# An antibody Fv against a bacterial tail assembly chaperone

The target is a tail assembly chaperone from bacteria. Its binding site combines helices bearing hydrophobic and polar side chains, glutamate-rich strands, and neighboring loops.

Target sequence: MEKILYIDGKPVKLKSTGAFMLRYKQQFHRDALKDLYKLQEAVEEETNEETGETVQIIKDIEALNLEIFFDMIWTLAKTANPQIPPAMEWLDTFDEFPLEEILPEALKLIMASMGSTVESKKK

Starting Fv: VH: QVQLQQSGAELARPGASVKLSCKASGYTSESAVINWVKQRTGQGLEWIGEIFVEYDLSYYNEKFKGKATLTADKSSSTAYMQLSSLTSEDSAVYFCTRVDGLPIGSERNLEYWGQGTLVTVSA VL: QAVVTQESALTTSPGETVTLTCRSSTGAVRTSHKANWVQEKPDHLFTGLIGGTSNRFPGVPARFSGSLIGDKAALTITGAQTEDEAIYFCALWYSRRFVFGGGTKLTVL

Backbone model:
């Protein structure tokens, strides 16, 4: 699944595939399921009453683990464009990086691909 | 079918500790989250906390921090709850219930319940 | 601290439609609260009925349905049966924990 976000006025393509967990582990040497579990302390689900669509929004910025957040976003961006630089260098290309706008869309992509992967392991 | 088998009734003195178990069997997901619930006689239900069995990660209702300690044995698909410094207020039936799926953005389905474990604390 | 409120008791008759409600002290119940409905029968027999507001679990009779009505979660039993006499709990998810209602005793006469 893919989505284009405008971050700092720049189009940024985010992509998640069945390889998300493995790519995250290889890059950061951490488990994506474990890190996703930890991230839930900072978010809550909000429903758009008109569409019925639900998204994860930041409810407690102080509980947000920024390392996990940035590492997951970079993994999505790297999947979409393998030419982007390492995470710190890439993040330095933005003057603004609005967490509240980015996180809901990123989690949507991650959950869709990780949900499919977890379902396959039930066999 | 999925079954949650809980350990037998406990009779304890004030100040003691007890350790309850909840073993999942059947065709269960490896990413299961086990919830623990307290029911005092003639009263409603209180959520104690949850444990992500795969990674032995837990989160507690603030009311039960220091009272309950959740652990897991991944290899036996068994979750444990230790209740410490017992008082008469801890006399209750304790249930485990299973939540399937991802720890974030997933359904939180309290579908399968254990049979309950009676804890009696007598002076 | 969120408080979840249910009717303490309701009485219905076989064949009637009855609706149990679940209110949150924090405001309107939304799909993000992932309302669950759980049935307790004698000897502490707990059975999940509904999760995610409206998703009936496998094996649960079709007469049970979940929804949002106004600001509340609701469990509707369409064509109640005598075997539906039980205590019904709702549970609402507040991002990191469930909060249970006090339970509704349903009597089917």
């Amino acid at each position: 699944m893919e989505k284009i976000l405008y971050i700092d006025g720049k189009p940024v393509k985010l992509k998640s595939t069945g390889a998300f967990m493995l790519r995250y582990k290889q890059q950061f040497h951490r488990d994506a399921l474990k890190d996703l579990y930890k991230l839930q302390e900072a978010v809550e689900e909000e429903t758009n009453e008109e569409t019925g669509e639900t998204v994860q929004i930041i409810k407690d910025i102080e509980a947000l683990n920024l390392e996990i957040f940035f590492d997951m976003i970079w993994t999505l961006a790297k999947t979409a464009n393998p030419q982007i630089p390492p995470a710190m260098e890439w993040l330095d290309t933005f003057d603004e990086f609005p967490l509240e706008e980015i996180l809901p869309e990123a989690l949507k992509l991650i959950m869709a691909s990780m949900g499919s992967t977890v379902e396959s392991k039930k066999k | 079918q999925v079954q949650l088998q809980q350990s037998g009734a406990e009779l304890a003195r004030p100040g003691a500790s007890v350790k309850l178990s909840c073993k999942a069997s059947g065709y269960t997901s490896e990413s299961a989250v086990i919830n623990w619930v307290k029911q005092r006689t003639g009263q409603g239900l209180e959520w104690i906390g949850e444990i992500f069995v795969e990674y032995d990660l837990s989160y507690y209702n603030e009311k039960f921090k220091g009272k309950a300690t959740l652990t897991a044995d991944k290899s036996s698909s068994t979750a444990y709850m230790q209740l410490s410094s017992l008082t008469s207020e801890d006399s209750a039936v304790y249930f485990c219930t299973r939540v399937d799926g991802l720890p974030i953005g997933s359904e939180r389905n309290l579908e399968y319940w254990g049979q309950g474990t009676l804890v009696t604390v007598s002076a | 601290q969120a408080v979840v409120t249910q009717e303490s008791a309701l009485t219905t008759s076989p064949g009637e439609t009855v609706t149990l409600t679940c209110r949150s002290s924090t405001g309107a119940v939304r799909t993000s609260h992932k309302a669950n409905w759980v049935q307790e029968k004698p000897d502490h027999l707990f059975t999940g009925l509904i999760g995610g507001t409206s998703n009936r679990f496998p094996g649960v009779p079709a007469r049970f349905s979940g929804s949002l009505i106004g600001d509340k979660a609701a469990l509707t039993i369409t064509g109640a049966q005598t075997e539906d006499e039980a205590i019904y709990f709702c549970a609402l998810w507040y991002s990191r924990r469930f909060v249970f209602g006090g339970g509704t005793k349903l009597t089917v006469l």

All structures and outcomes here come from computation, and none has been measured. Numbering runs sequentially along each chain and follows no antibody scheme. Binder residues are marked VH or VL, and unmarked residues belong to the target. Each candidate is made from, and compared with, the template: the best design so far.

## CDR-L3 and CDR-H3 at the helical face

The first candidate changes R to N at position 96 of VL and is predicted to destabilize the complex. The CDR-L3 arginine only grazes Q40 and E41, whereas asparagine rests against E41. Elsewhere, despite some new contacts, VH L102 leaves M111 and M114, a hydrophobic loss that may outweigh the gains. The template stays.

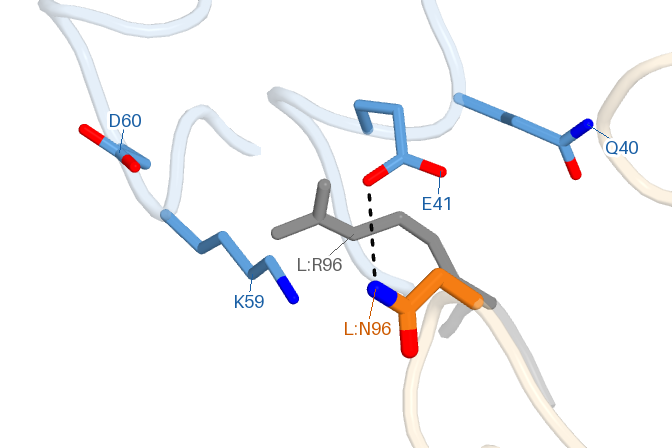
R to N at VL position 96 near Q40, E41 and K59, with the old side chain gray, the new one orange and target residues blue. Here and below, any dashes link polar atoms that lie close in one sampled model; only those that persist from model to model count as bonds in the text.

Changing I to T at position 104 of VH is predicted to destabilize the complex greatly. In CDR-H3, the isoleucine lies against L36, Q40, V43 and M111. The candidate cannot be placed reliably on the target and is dropped. Threonine is probably too small and polar for this largely hydrophobic patch.

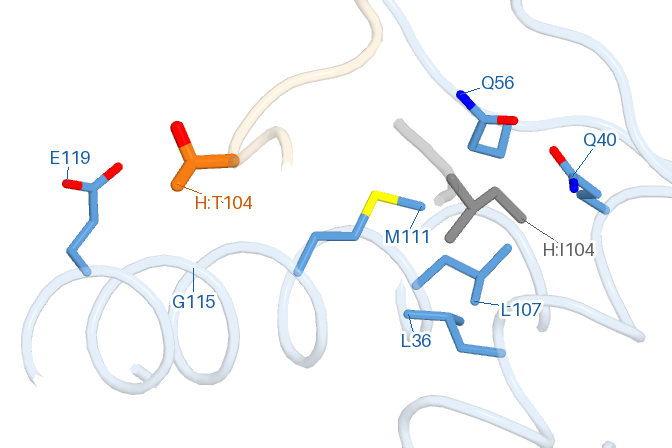
I to T at VH position 104, overlaid on the template's pose near L36, Q40 and M111.

The mutation S to Y at position 95 of VL is predicted to stabilize the complex. Serine hydrogen-bonds to E44, while tyrosine bonds to the backbone of E41 and leans on K59. Its longer reach and broad ring plausibly help, as may a new bond from VH Y27 to the backbone of K122. This candidate becomes the template.

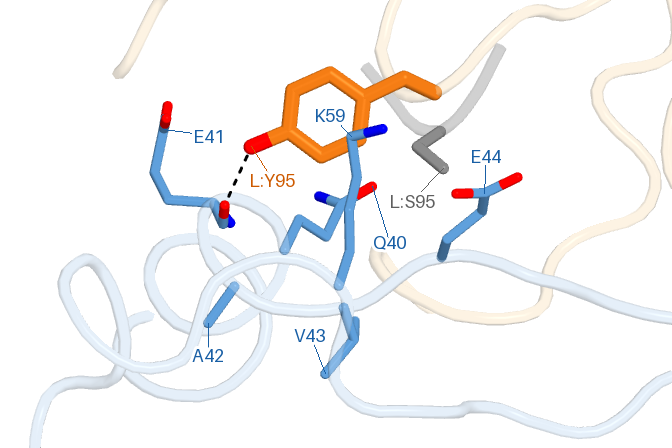
S to Y at VL position 95, with E41, E44 and K59.

## CDR-L1, CDR-H1 and the surroundings of Y37

Pairing V to L at position 33 of VH with T to N at position 31 of VL is predicted to stabilize the complex. In CDR-H1, leucine reaches Y37, where the shorter valine has no steady partner. In CDR-L1, threonine hydrogen-bonds to T47; asparagine holds T47 through its own backbone and also bonds to the backbone of G52. Either mutation could be responsible, and both enter the template.

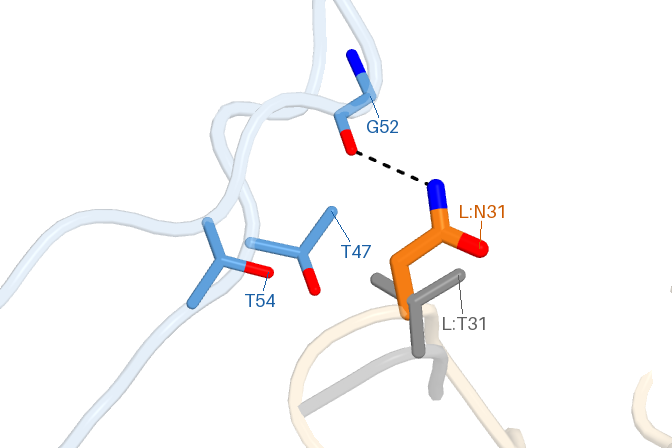
T to N at VL position 31, with T47, G52 and T54.

The next candidate changes VH by S to N at position 31, L to W at 33, F to R at 52 and P to E at 103. It is predicted to destabilize the complex severely and is discarded. The original residues together cover target L33, L36 and Y37, and no dependable pose emerges without them. Charge or crowding on this hydrophobic surface may be responsible.

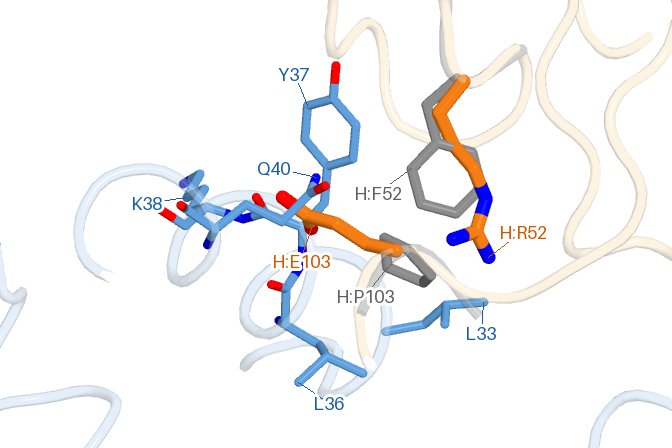
P to E at VH position 103 and F to R at VH position 52, overlaid on the template's pose near target L33, L36 and Y37.

With T to I at position 28 of VH, predicted stability is essentially unchanged. Neither side chain makes a lasting target contact from this CDR-H1 position, which fits the result. The template keeps threonine.

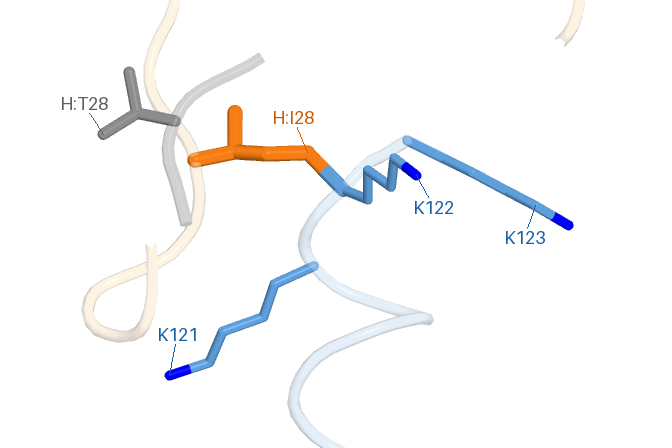
T to I at VH position 28, with K121, K122 and K123.

## The tip of CDR-H3

Combining T to I at position 28 with P to F at position 103, both in VH, leaves predicted stability about the same. VH I28 again finds no partner. Phenylalanine retains proline's contacts with L36 and Y37 and adds Q40, but its neighbors VH L102 and VH I104 lose G115 and L39, respectively. Gains and losses may cancel, and the template stands.

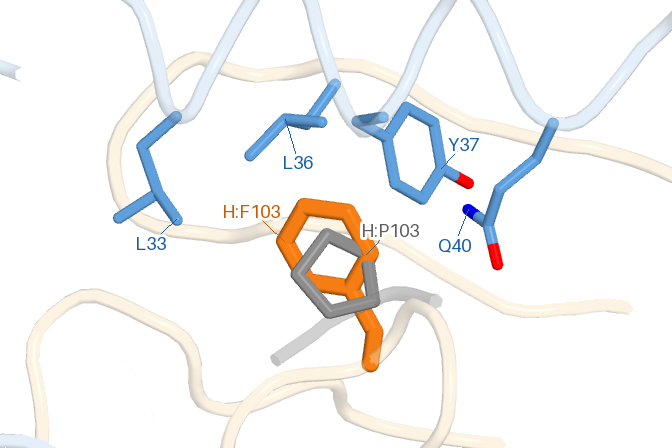
P to F at VH position 103, with target L33, L36, Y37 and Q40.

Changing I to L at position 104 of VH is predicted to destabilize the complex. Leucine keeps L36, L39, Q40 and Q56 and adds V43 and L107, so its own contacts do not explain the result. However, VH L102 loses M111, and VH G105 loses its backbone hydrogen bond to E45. Isoleucine, which is retained, may have the branching that better suits the surrounding loop.

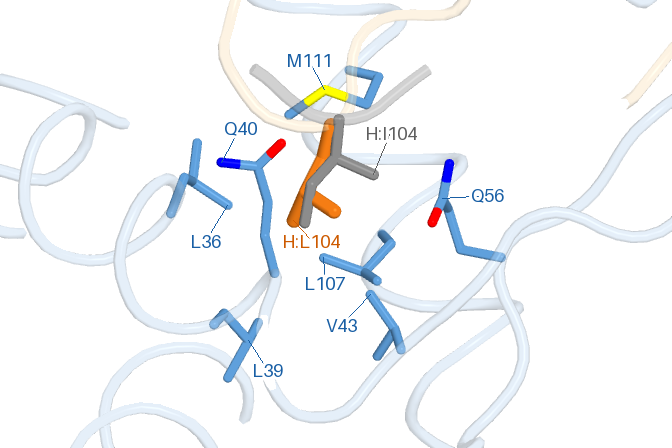
I to L at VH position 104, with L36, V43, L107 and M111.

The mutation G to P at position 105 of VH is predicted to destabilize the complex. Glycine's backbone bond to E45 gives way to proline contacts with target L33, L36, Y37 and Q40. The binder shifts, and VH L102 loses M111 and M114. Proline restricts the backbone and lacks an amide hydrogen, so it probably reshapes the loop. Glycine stays.

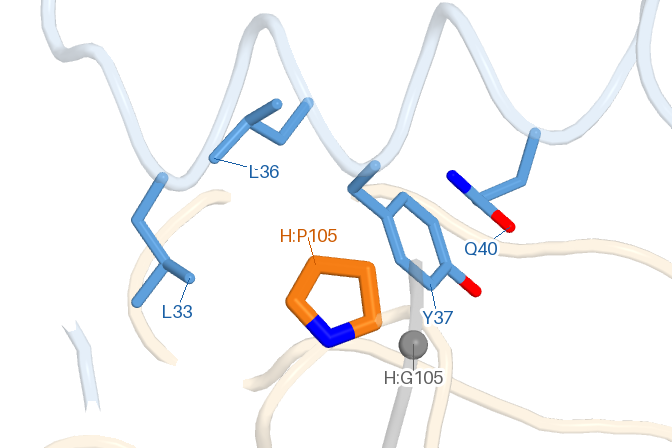
G to P at VH position 105, with the template overlaid on the new pose near target L33, L36, Y37 and Q40.

## The hydrophobic center and its polar rim

One candidate combines L to G at position 33 and Y to G at 55 of VH with Y to F at 95 and R to Y at 96 of VL. It is predicted to destabilize the complex greatly and yields no trustworthy pose. In the template, VH L33 touches Y37, while VH Y55, VL Y95 and VL R96 hydrogen-bond to D31, the E41 backbone and Y37, respectively. Removing side chains and polar groups together probably costs too much, and none of these mutations is kept.

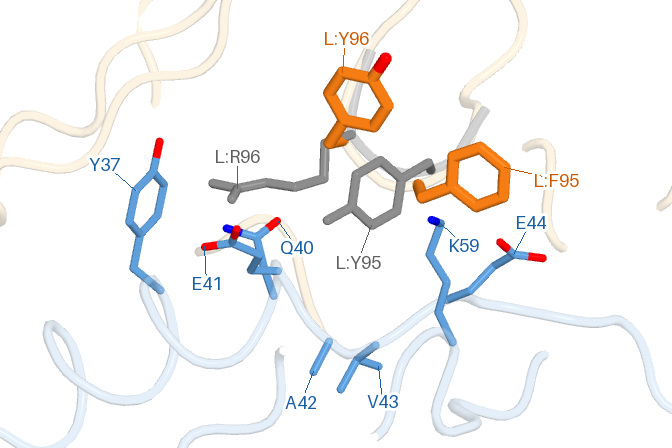
Y to F at VL position 95 and R to Y at VL position 96, overlaid on the template's pose near Y37, E41 and K59.

Another makes Y to V at position 59, L to D at 102 and R to G at 108 of VH, plus K to R at 34 of VL. This is predicted to destabilize the complex sharply and is set aside, with its placement uncertain. In the template, VH Y59 brushes Y37, VH R108 bonds to Q40, and VL K34 pairs with E45. VH L102 nestles among L36, M111, M114 and G115, where burying aspartate is likely costly, though that mutation is not tested alone.

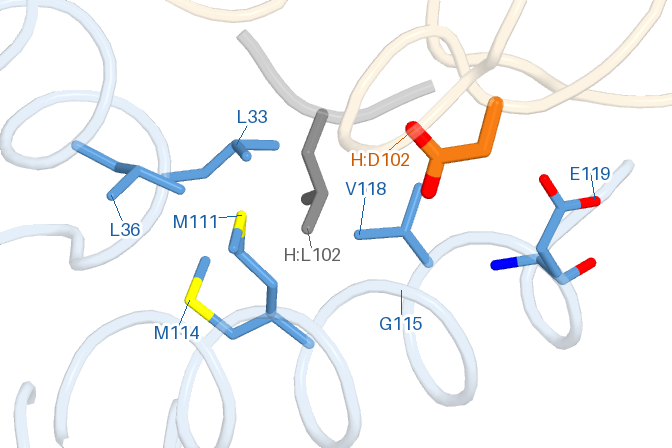
L to D at VH position 102, overlaid on the template's pose near L36, M111, M114 and G115.

Within VH, T to I at position 28, F to L at 52, P to F at 103 and N to P at 109 are together predicted to stabilize the complex. In CDR-H2, VH L52 keeps Y37 but gives up target L33, which VH F103 now covers along with L36, Y37 and Q40. VH positions 28 and 109 have no steady contacts before or after, and VL R96 gains a salt bridge to E41.

Because the mutations at VH 28 and 103 are neutral as a pair, the gain appears to need at least one of the others. Leucine may make room for the new ring, or proline may steady CDR-H3. All four pass into the template.

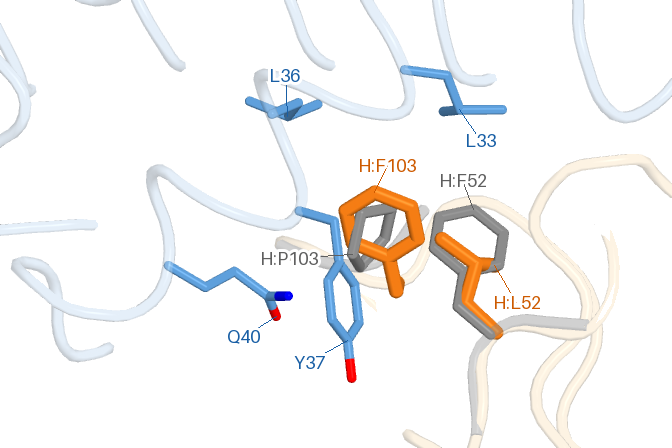
P to F at VH position 103 and F to L at VH position 52, with target L33, L36, Y37 and Q40.

The VH mutations E to Y at position 50, L to W at 57, F to W at 103 and R to E at 108 are predicted to destabilize the complex severely and are not kept. In the template, VH E50 and VH R108 hydrogen-bond to Y37 and Q40, respectively, while VH L57 and VH F103 also meet Y37. No reliable pose results, but larger rings could crowd Y37, and the charge reversal could disrupt the bond to Q40.

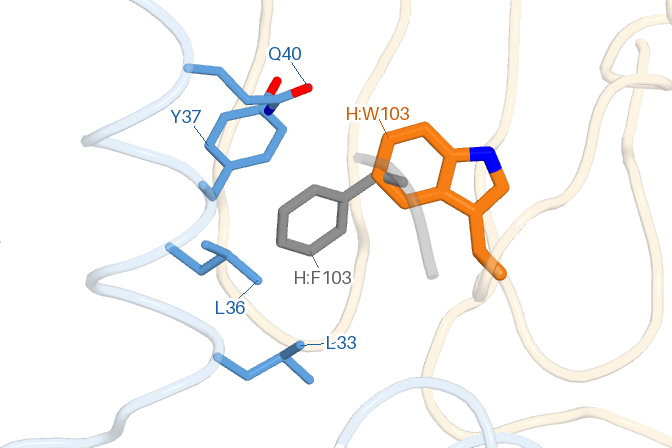
F to W at VH position 103, overlaid on the template's pose near target L33, L36, Y37 and Q40.

Changing Y to F at position 27, S to R at 31, I to L at 104 and G to A at 105, all in VH, is predicted to destabilize the complex greatly. VH F27, lacking the hydroxyl, loses the bond to the K121 backbone and the contact with K122. VH R31 only skims target L33, on which serine rests. VH L104 trades its hydrophobic contacts for a backbone bond to Q56, and although VH A105 settles against M111, VH L102 loses L36, M114 and G115. Both loops seem to loosen, and the template is retained.

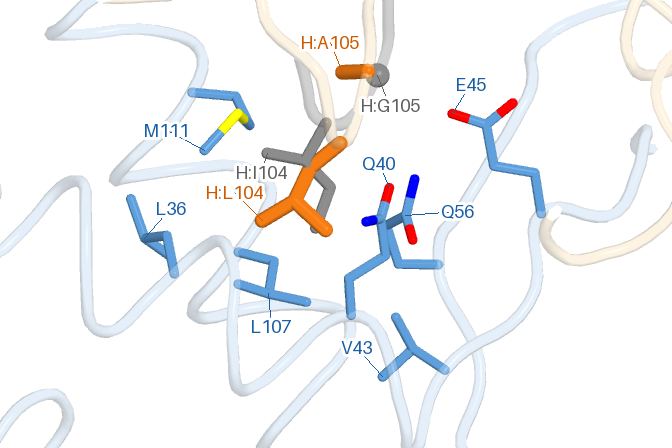
I to L at VH position 104 and G to A at VH position 105, with L36, Q56 and M111.

## CDR-H3 and VL along the Y37 to E45 stretch

The mutation F to T at position 103 of VH is predicted to destabilize the complex. Threonine touches Y37 and bonds to its backbone, but abandons target L33, L36 and Q40. The hydrogen bond apparently cannot replace the ring's broad coverage in this template, so phenylalanine stays.

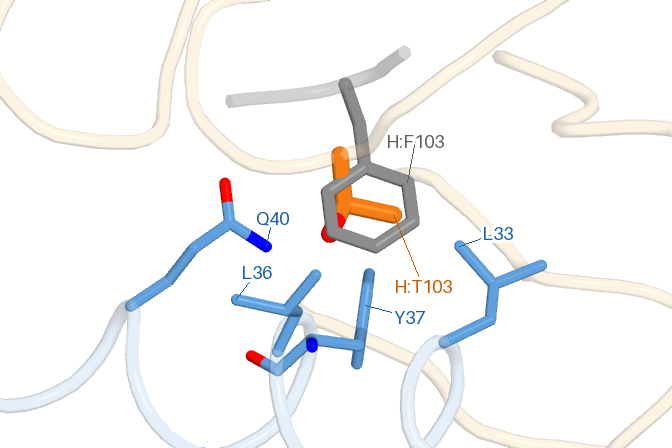
F to T at VH position 103, with target L33, L36, Y37 and Q40.

In VL, K to R at position 34 with R to A at position 96 is predicted to destabilize the complex greatly. VL R34 preserves the salt bridge to E45, whereas VL A96 forfeits the hydrogen bond to Y37, the contact with Q40 and the salt bridge to E41. Alanine is thus the likelier cause, though the pair does not isolate it. Neither mutation is kept.

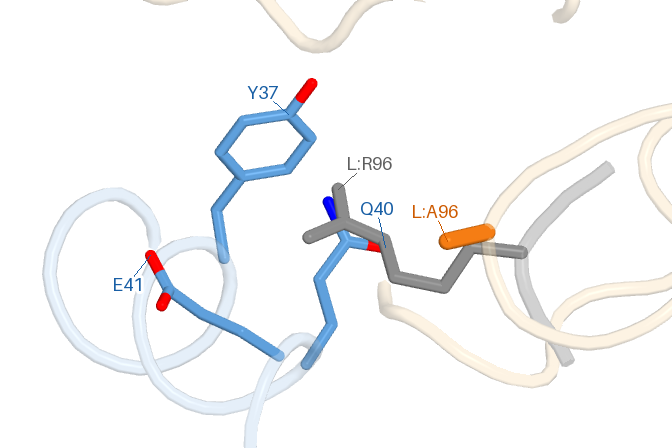
R to A at VL position 96, with Y37, Q40 and E41.

## The whole interface

The best design carries VH I28, L33, L52, F103 and P109, together with VL N31 and Y95. Its complex is predicted to be far more stable than the starting one, and its interface is modelled with confidence.

Final Fv: VH: QVQLQQSGAELARPGASVKLSCKASGYISESALINWVKQRTGQGLEWIGEILVEYDLSYYNEKFKGKATLTADKSSSTAYMQLSSLTSEDSAVYFCTRVDGLFIGSERPLEYWGQGTLVTVSA VL: QAVVTQESALTTSPGETVTLTCRSSTGAVRNSHKANWVQEKPDHLFTGLIGGTSNRFPGVPARFSGSLIGDKAALTITGAQTEDEAIYFCALWYYRRFVFGGGTKLTVL

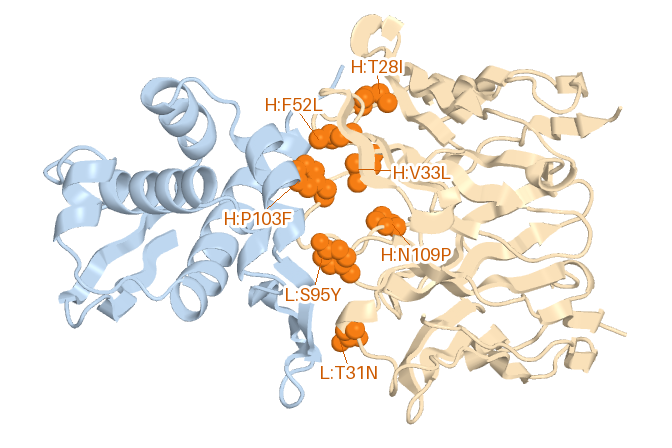
The final complex, with the target pale blue, the binder pale orange and side chains that differ from the start as orange spheres.

The predictions favor a hydrophobic CDR-H3 tip against the target helices: VH L102 at M111 and M114, VH F103 across target L33 to Q40, and VH I104 beside L36 and L107. Shape matters, since even leucine fares worse at VH 104, and phenylalanine at VH 103 accompanies a gain only alongside VH L52 and VH P109.

Around this center, the favored design supplies hydrogen-bonding side chains: VH E50 for Y37, VH Y55 for D31, VH R108 for Q40, and VH Y27, VL N31 and VL Y95 for the target backbone. Basic residues at VL 30, 34 and 96 complement E49, E45 and E41.

The predictions disfavor threonine at VH 103 or 104, proline at VH 105, and shortening VL R96. Less certainly, because the evidence comes from combined mutations, they also argue against charging the hydrophobic center, crowding Y37, or stripping hydroxyl groups from the rim.